Biochemist: The target is the regulatory protein ArsR from Thermodesulfobium, possibly just one domain of it. The site is a largely helical surface bordered by loops, and the binder is a 90-residue minibinder.

Target sequence: MNLDQIIKISNALANDSRFKILQSISSNPKISCTEVIKALDITQPAVSHHLKILNDAGLIEINRKGQYGLCSLNNAVLEDYLKSIQKIFLKK

Starting binder: GLDELLDELEEDFAEVLDEESARRIVELFREAVENGELEDEAVYRRINRIVEEAVARLAGGEEGERRREDALDNTIYATFELQKYVDENQ

Backbone model:
């Protein structure tokens, strides 16, 4: 994973709301946008903004199914990020 | 482009509400894009008012609550897609 991608993911994770959103998605795969907003006491545009930052970093996908935007965690991206951080900062 | 995206979003809202309400909501989104106001809470208060008026006409009880929640989900998704459009076209 290149440095630009590593920094983008790190920035996406560096926010309480975005971290909680990721925890919710990890715990409830294909959680709807409505369920995400209910888990947090924040405004509608703030939720969309956070989802966009997470999506731009490649950490989540949002797919329309019927009337719902369903959120899913991109496990492959997250695993590659963790391996990159480990390789850069931890000798083993 | 923007017109095609807004047409798709209008169809989504029309399925949950009605054609007139969907048109009014999408018009608010178009204005918000043009004025750089997608993050302005006032836009969403106006959209939510349209949704409440439409739900009151169309349904009550559990069906009304489902339509309201579906419209909320549509609003969040629409905002997400429009924010991406704005970023990609700057």
């Amino acid at each position: 994973m290149n440095l630009d991608q590593i920094i983008k993911i790190s920035n996406a994770l560096a926010n309480d709301s975005r971290f909680k959103i990721l925890q919710s998605i990890s715990s409830n795969p294909k959680i709807s946008c409505t369920e995400v907003i209910k888990a947090l006491d924040i405004t509608q545009p703030a939720v969309s903004h956070h989802l966009k930052i997470l999506n731009d970093a490649g950490l989540i996908e949002i797919n329309r199914k019927g009337q719902y935007g369903l959120c899913s965690l991109n496990n492959a991206v997250l695993e590659d990020y963790l391996k990159s951080i480990q390789k850069i900062f931890l000798k083993k | 482009g923007l017109d095609e995206l807004l047409d798709e979003l209008e169809e989504d809202f029309a399925e949950v509400l009605d054609e007139e309400s969907a048109r009014r909501i999408v018009e608010l989104f178009r204005e918000a894009v043009e004025n750089g106001e997608l993050e302005d809470e006032a836009v969403y208060r106006r959209i939510n008012r349209i949704v409440e008026e439409a739900v009151a006409r169309l349904a009550g009880g559990e069906e009304g609550e489902r339509r309201r929640e579906d419209a909320l989900d549509n609003t969040i998704y629409a905002t997400f897609e429009l924010q991406k459009y704005v970023d990609e076209n700057q």

Structural biologist: All the structures and outcomes we discuss are computed, and none is an experimental measurement. Each trial alters the parent sequence, meaning the best binder so far.

Biochemist: What does the first trial, N48→L + E69→N, do in binder helices 3 and 4?

Structural biologist: It ranks worse. L48 cannot keep the hydrogen bond to target Q44. N69 retains a backbone hydrogen bond to target T34 but lacks the charge for the salt bridge to target K38. Either loss could matter.

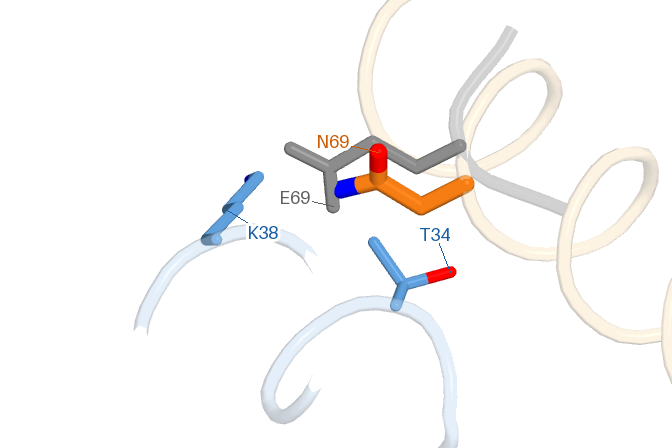
E69→N beside target T34 and K38, with the old side chain gray, the new one orange and target residues blue. In every panel, a dashed line is a polar contact in that particular model; the discussion ignores those that don't recur across predictions.

Biochemist: And E69→K + F80→L, both in helix 4?

Structural biologist: The ranking hardly moves, so the parent sequence stays. K69 gives up target T34 and K38 to rest against target S32. The smaller L80 still meets target L51, K52 and I62, though not N55.

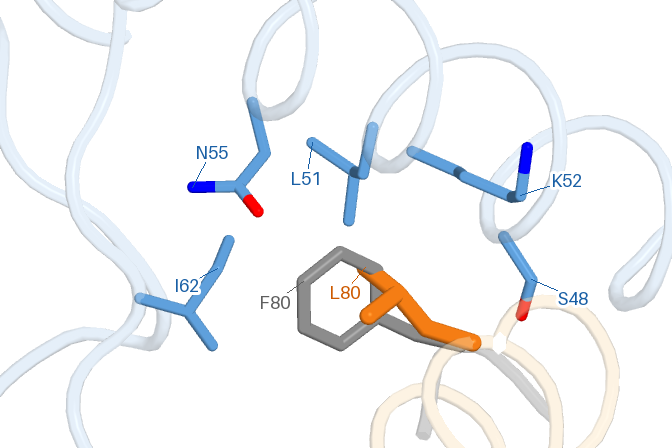
F80→L among target S48, L51, K52, N55 and I62.

Biochemist: What about D12→E + I76→E, in helices 1 and 4?

Structural biologist: That is expected to hurt badly, and no reliable pose emerges. In the parent sequence, D12 pairs with target R64 and I76 lies against target C33 and I37. I suspect the charge on that nonpolar patch, though neither substitution is tested alone.

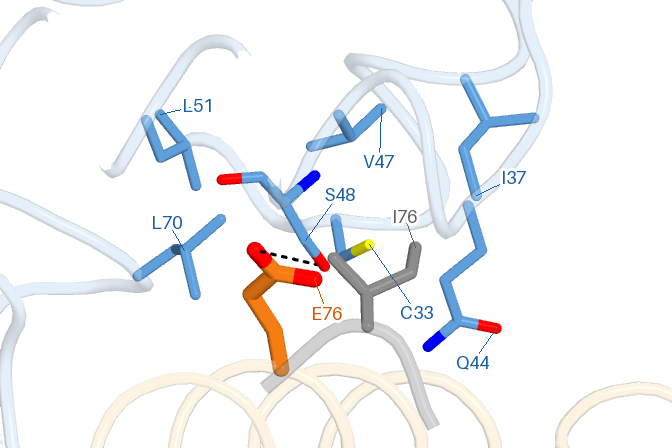
I76→E with target C33, I37, Q44, V47, S48, L51 and L70.

Biochemist: Further along helix 4, how does Q83→V + K84→Q fare?

Structural biologist: Worse than the parent sequence. Both positions still touch target K52, but the short valine loses glutamine's contact with target S48. Reach may matter at 83.

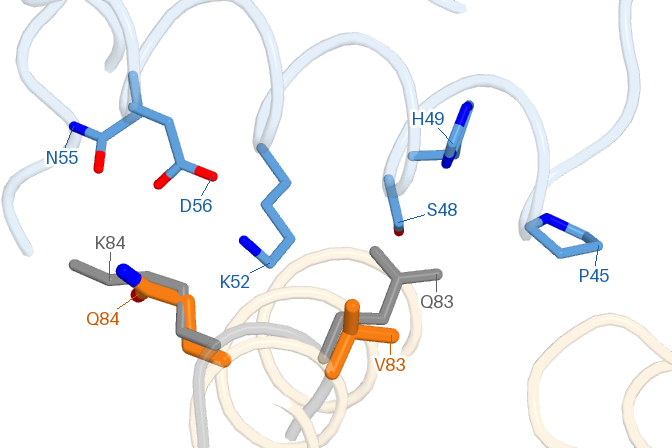
Q83→V + K84→Q near target S48, H49, K52 and D56.

Biochemist: What comes of N74→D + F80→L?

Structural biologist: This is expected to help, and it becomes the parent sequence. D74 drops the hydrogen bond to target R64, and L80 again misses target N55, so local contacts don't explain the gain. Binder E8 and E15, however, gain salt bridges to target R64 and K65 respectively. Extra negative charge may suit that basic loop.

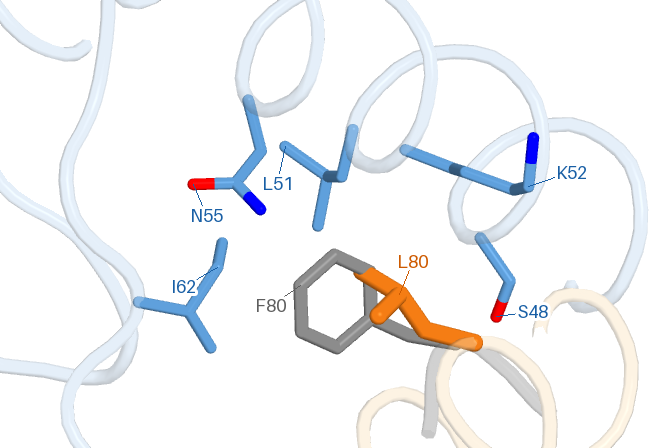
F80→L facing target L51, K52, N55 and I62.

Biochemist: From there, N48→S + K84→E?

Structural biologist: It ranks far worse. The shorter S48 on the binder loses the hydrogen bond to target Q44. E84 gains a salt bridge to target K52 but also sits near target D56, where repulsion may offset it.

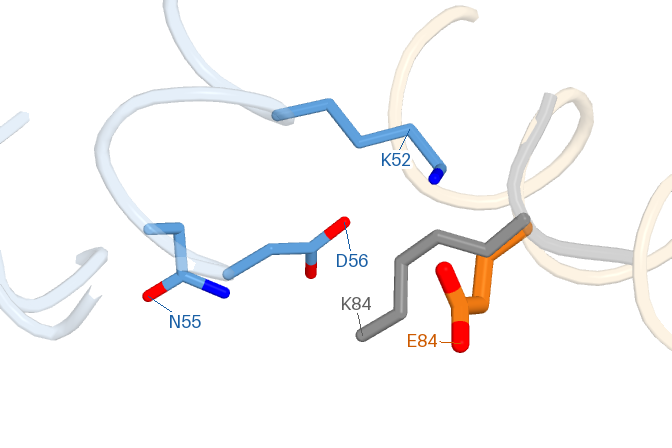
K84→E near target K52, N55 and D56.

Biochemist: How about Y44→L + L80→E, in helices 3 and 4?

Structural biologist: The pair is expected to hurt greatly, and the binder cannot be placed with confidence. Its Y44 ring normally covers target Q44 and P45, while L80 meets target L51, K52 and I62. Removing the ring or charging a mostly hydrophobic contact could each be responsible.

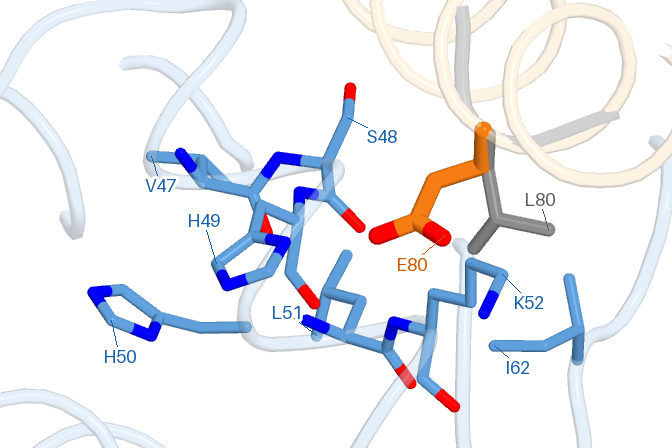
L80→E, laid onto the earlier design's pose, with target L51, K52 and I62.

Biochemist: What happens with L72→I + Y77→R in helix 4?

Structural biologist: The design ranks worse. L72 fits against target C33, T34, I37 and Q44, whereas isoleucine, branching closer to the backbone, only grazes that patch. R77 trades tyrosine's packing on target I62, R64 and L70 for a hydrogen bond to the target N63 backbone, apparently a poor exchange.

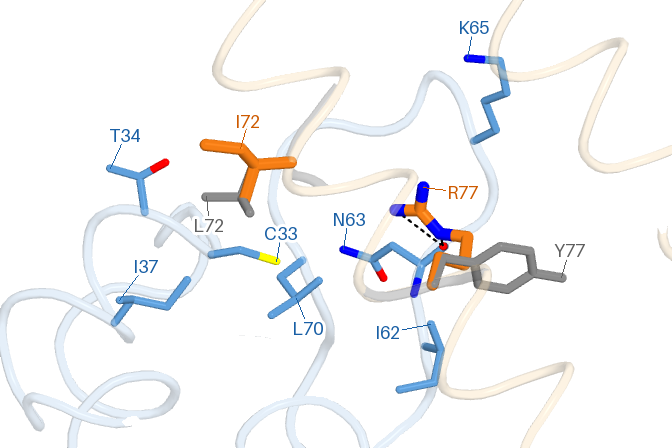
L72→I + Y77→R with target C33, T34, I37, I62, N63 and L70.

Biochemist: And L80→F + Q83→M?

Structural biologist: That ranks better and is carried forward, with D74 retained. The restored phenylalanine reaches target N55 again. M83 exchanges a hydrogen bond to the target H49 backbone for packing along target S48, H49 and K52. Broader nonpolar coverage plausibly helps, though I can't divide the credit.

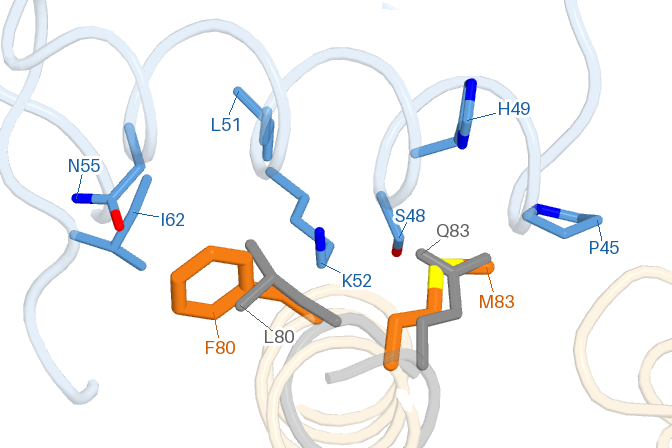
L80→F + Q83→M against target S48, H49, L51, K52, N55 and I62.

Biochemist: What does Y44→W + I76→L do?

Structural biologist: It is expected to hurt a great deal. W44 still covers target Q44 and P45, and L76 keeps target C33, I37, Q44 and V47 but loses L70. Binder E8 also loses its salt bridge. These modest changes don't readily explain so large a drop, though exact shape may matter.

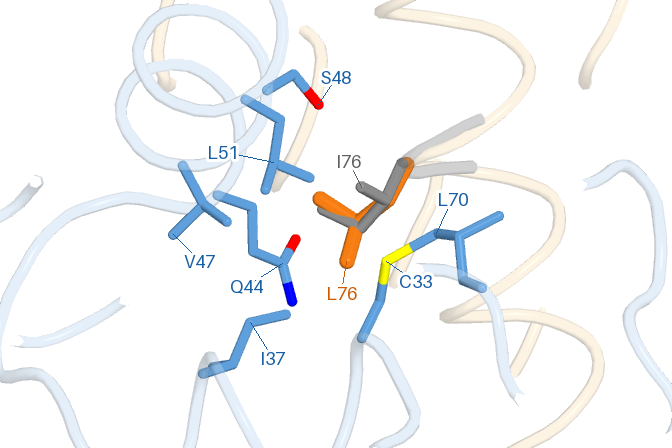
I76→L among target C33, I37, Q44, V47 and L70.

Biochemist: How does E8→D + Y77→E compare, in helices 1 and 4?

Structural biologist: It ranks worse. The shorter D8 scarcely reaches target R64, E8's salt-bridge partner. E77 merely brushes target N63, R64 and K65, abandoning the ring's packing. With either charge, position 77 loses target I62 and L70, suggesting it needs a broad nonpolar face.

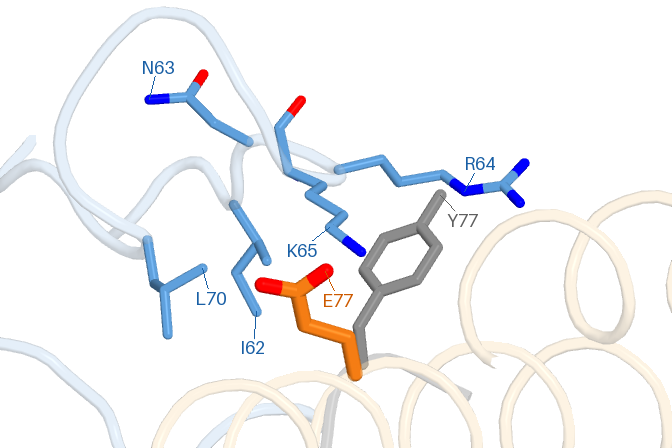
Y77→E near target I62, N63, R64, K65 and L70.

Biochemist: And E8→D + D12→W, both in helix 1?

Structural biologist: It ranks about level, leaving the parent sequence in place. Both positions lose their salt bridges to target R64, but W12 lies against that arginine and binder D74 pairs with it instead. The arginine seems to accept alternative partners.

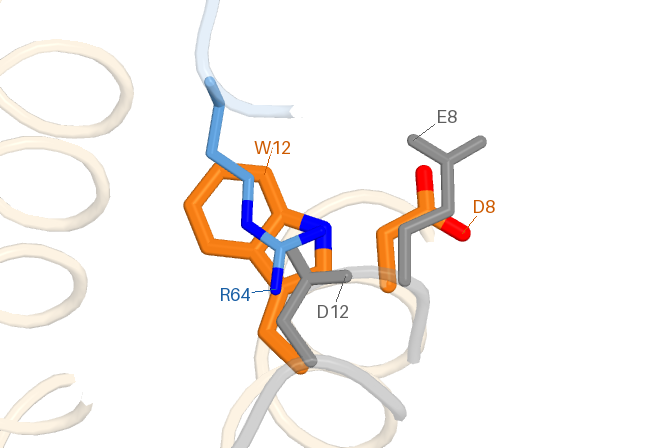
E8→D + D12→W around target R64.

Biochemist: In helix 4, what about D73→A + M83→F?

Structural biologist: No real change is expected, and neither is kept. A73 loses the hydrogen bond to the target C33 backbone, but binder E69 takes it over, perhaps compensating. F83 covers target S48, H49 and K52 as methionine does.

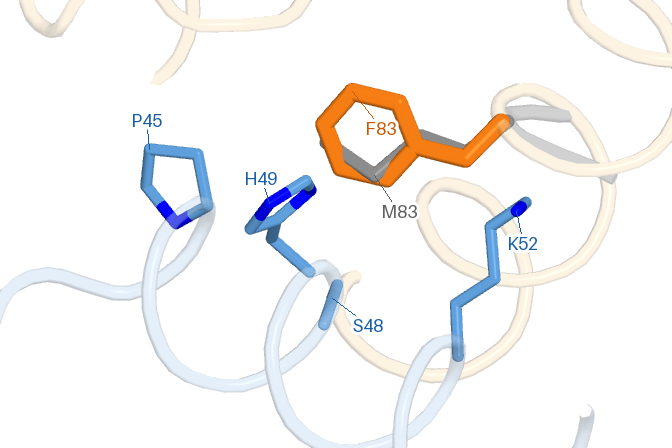
M83→F beside target P45, S48, H49 and K52.

Biochemist: What is the outcome for E69→S + M83→W?

Structural biologist: This one is expected to hurt. S69 hydrogen-bonds to target T34, where glutamate simply rests. W83 keeps only target K52, and binder Y44 comes away from target Q44 and P45. Tryptophan may be too bulky here, shifting the pose.

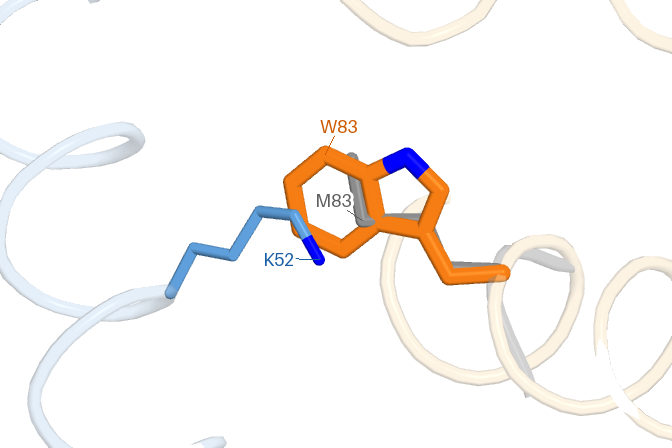
M83→W near target K52, with the old binder laid onto the new pose.

Biochemist: How about I76→N + F80→W?

Structural biologist: It ranks much worse, with no trustworthy binding arrangement. Asparagine puts a polar amide where I76 meets target C33, I37, V47 and L70. Tryptophan enlarges the ring that fits against target L51, K52, N55 and I62. Either could spoil the fit.

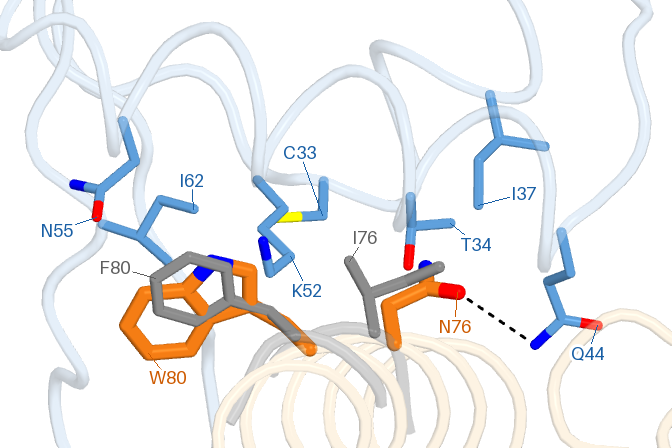
I76→N + F80→W with target C33, I37, Q44, K52, N55 and I62.

Biochemist: And in helix 3, E41→D + Y44→K?

Structural biologist: These are expected to hurt severely. D41 leaves target T43 and only skims P45. K44 still touches target Q44 and P45, but a flexible lysine may replace a flat ring poorly. Binder N48 also loses its hydrogen bond to target Q44.

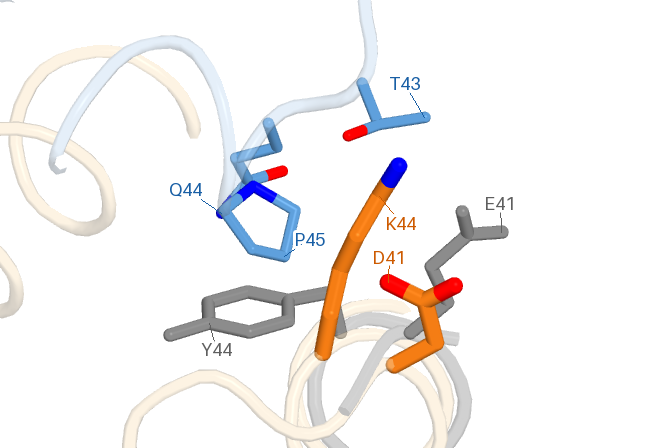
E41→D + Y44→K near target T43, Q44 and P45.

Biochemist: Which design is best overall?

Structural biologist: The one from trial 9, differing from the start by N74→D + Q83→M. It ranks far better than the starting binder, and its interface is predicted with confidence.

Final binder: GLDELLDELEEDFAEVLDEESARRIVELFREAVENGELEDEAVYRRINRIVEEAVARLAGGEEGERRREDALDDTIYATFELMKYVDENQ

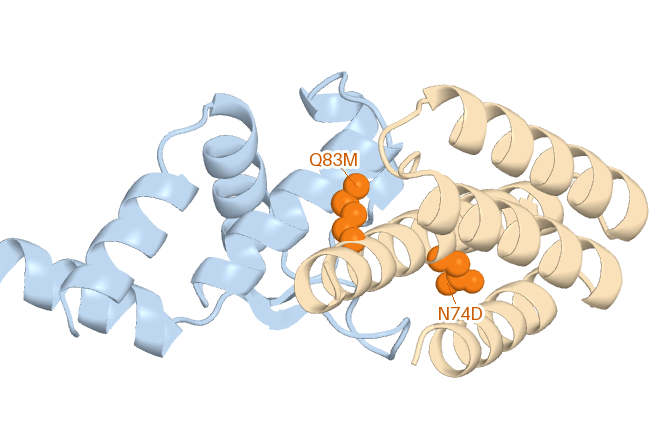
The final complex, with the target pale blue, the binder pale orange and side chains that differ from the start as orange spheres.

Biochemist: So what does this target want from a binder?

Structural biologist: Since the substitutions come in pairs, single-position preferences are inferences. The predictions favor a nonpolar face on binder helix 4: leucine at 72 and isoleucine at 76 for the patch around target I37, tyrosine at 77 for target I62 and L70, and phenylalanine or leucine at 80 for target L51 and I62. At 83, methionine or phenylalanine spans target S48, H49 and K52.

On binder helix 3, they favor Y44 over target P45 and N48 hydrogen-bonding to target Q44. Acidic side chains at binder 8, 12 and 74 suit the region around target R64, though the particular pairing can vary.

They disfavor polar or charged replacements at binder 76, 77 and 80, tryptophan at 44, 80 and 83, and an acid at 84 near target D56. Even conservative swaps at 72 and 76 appear in designs that rank worse, so shape deserves as much care as hydrophobicity.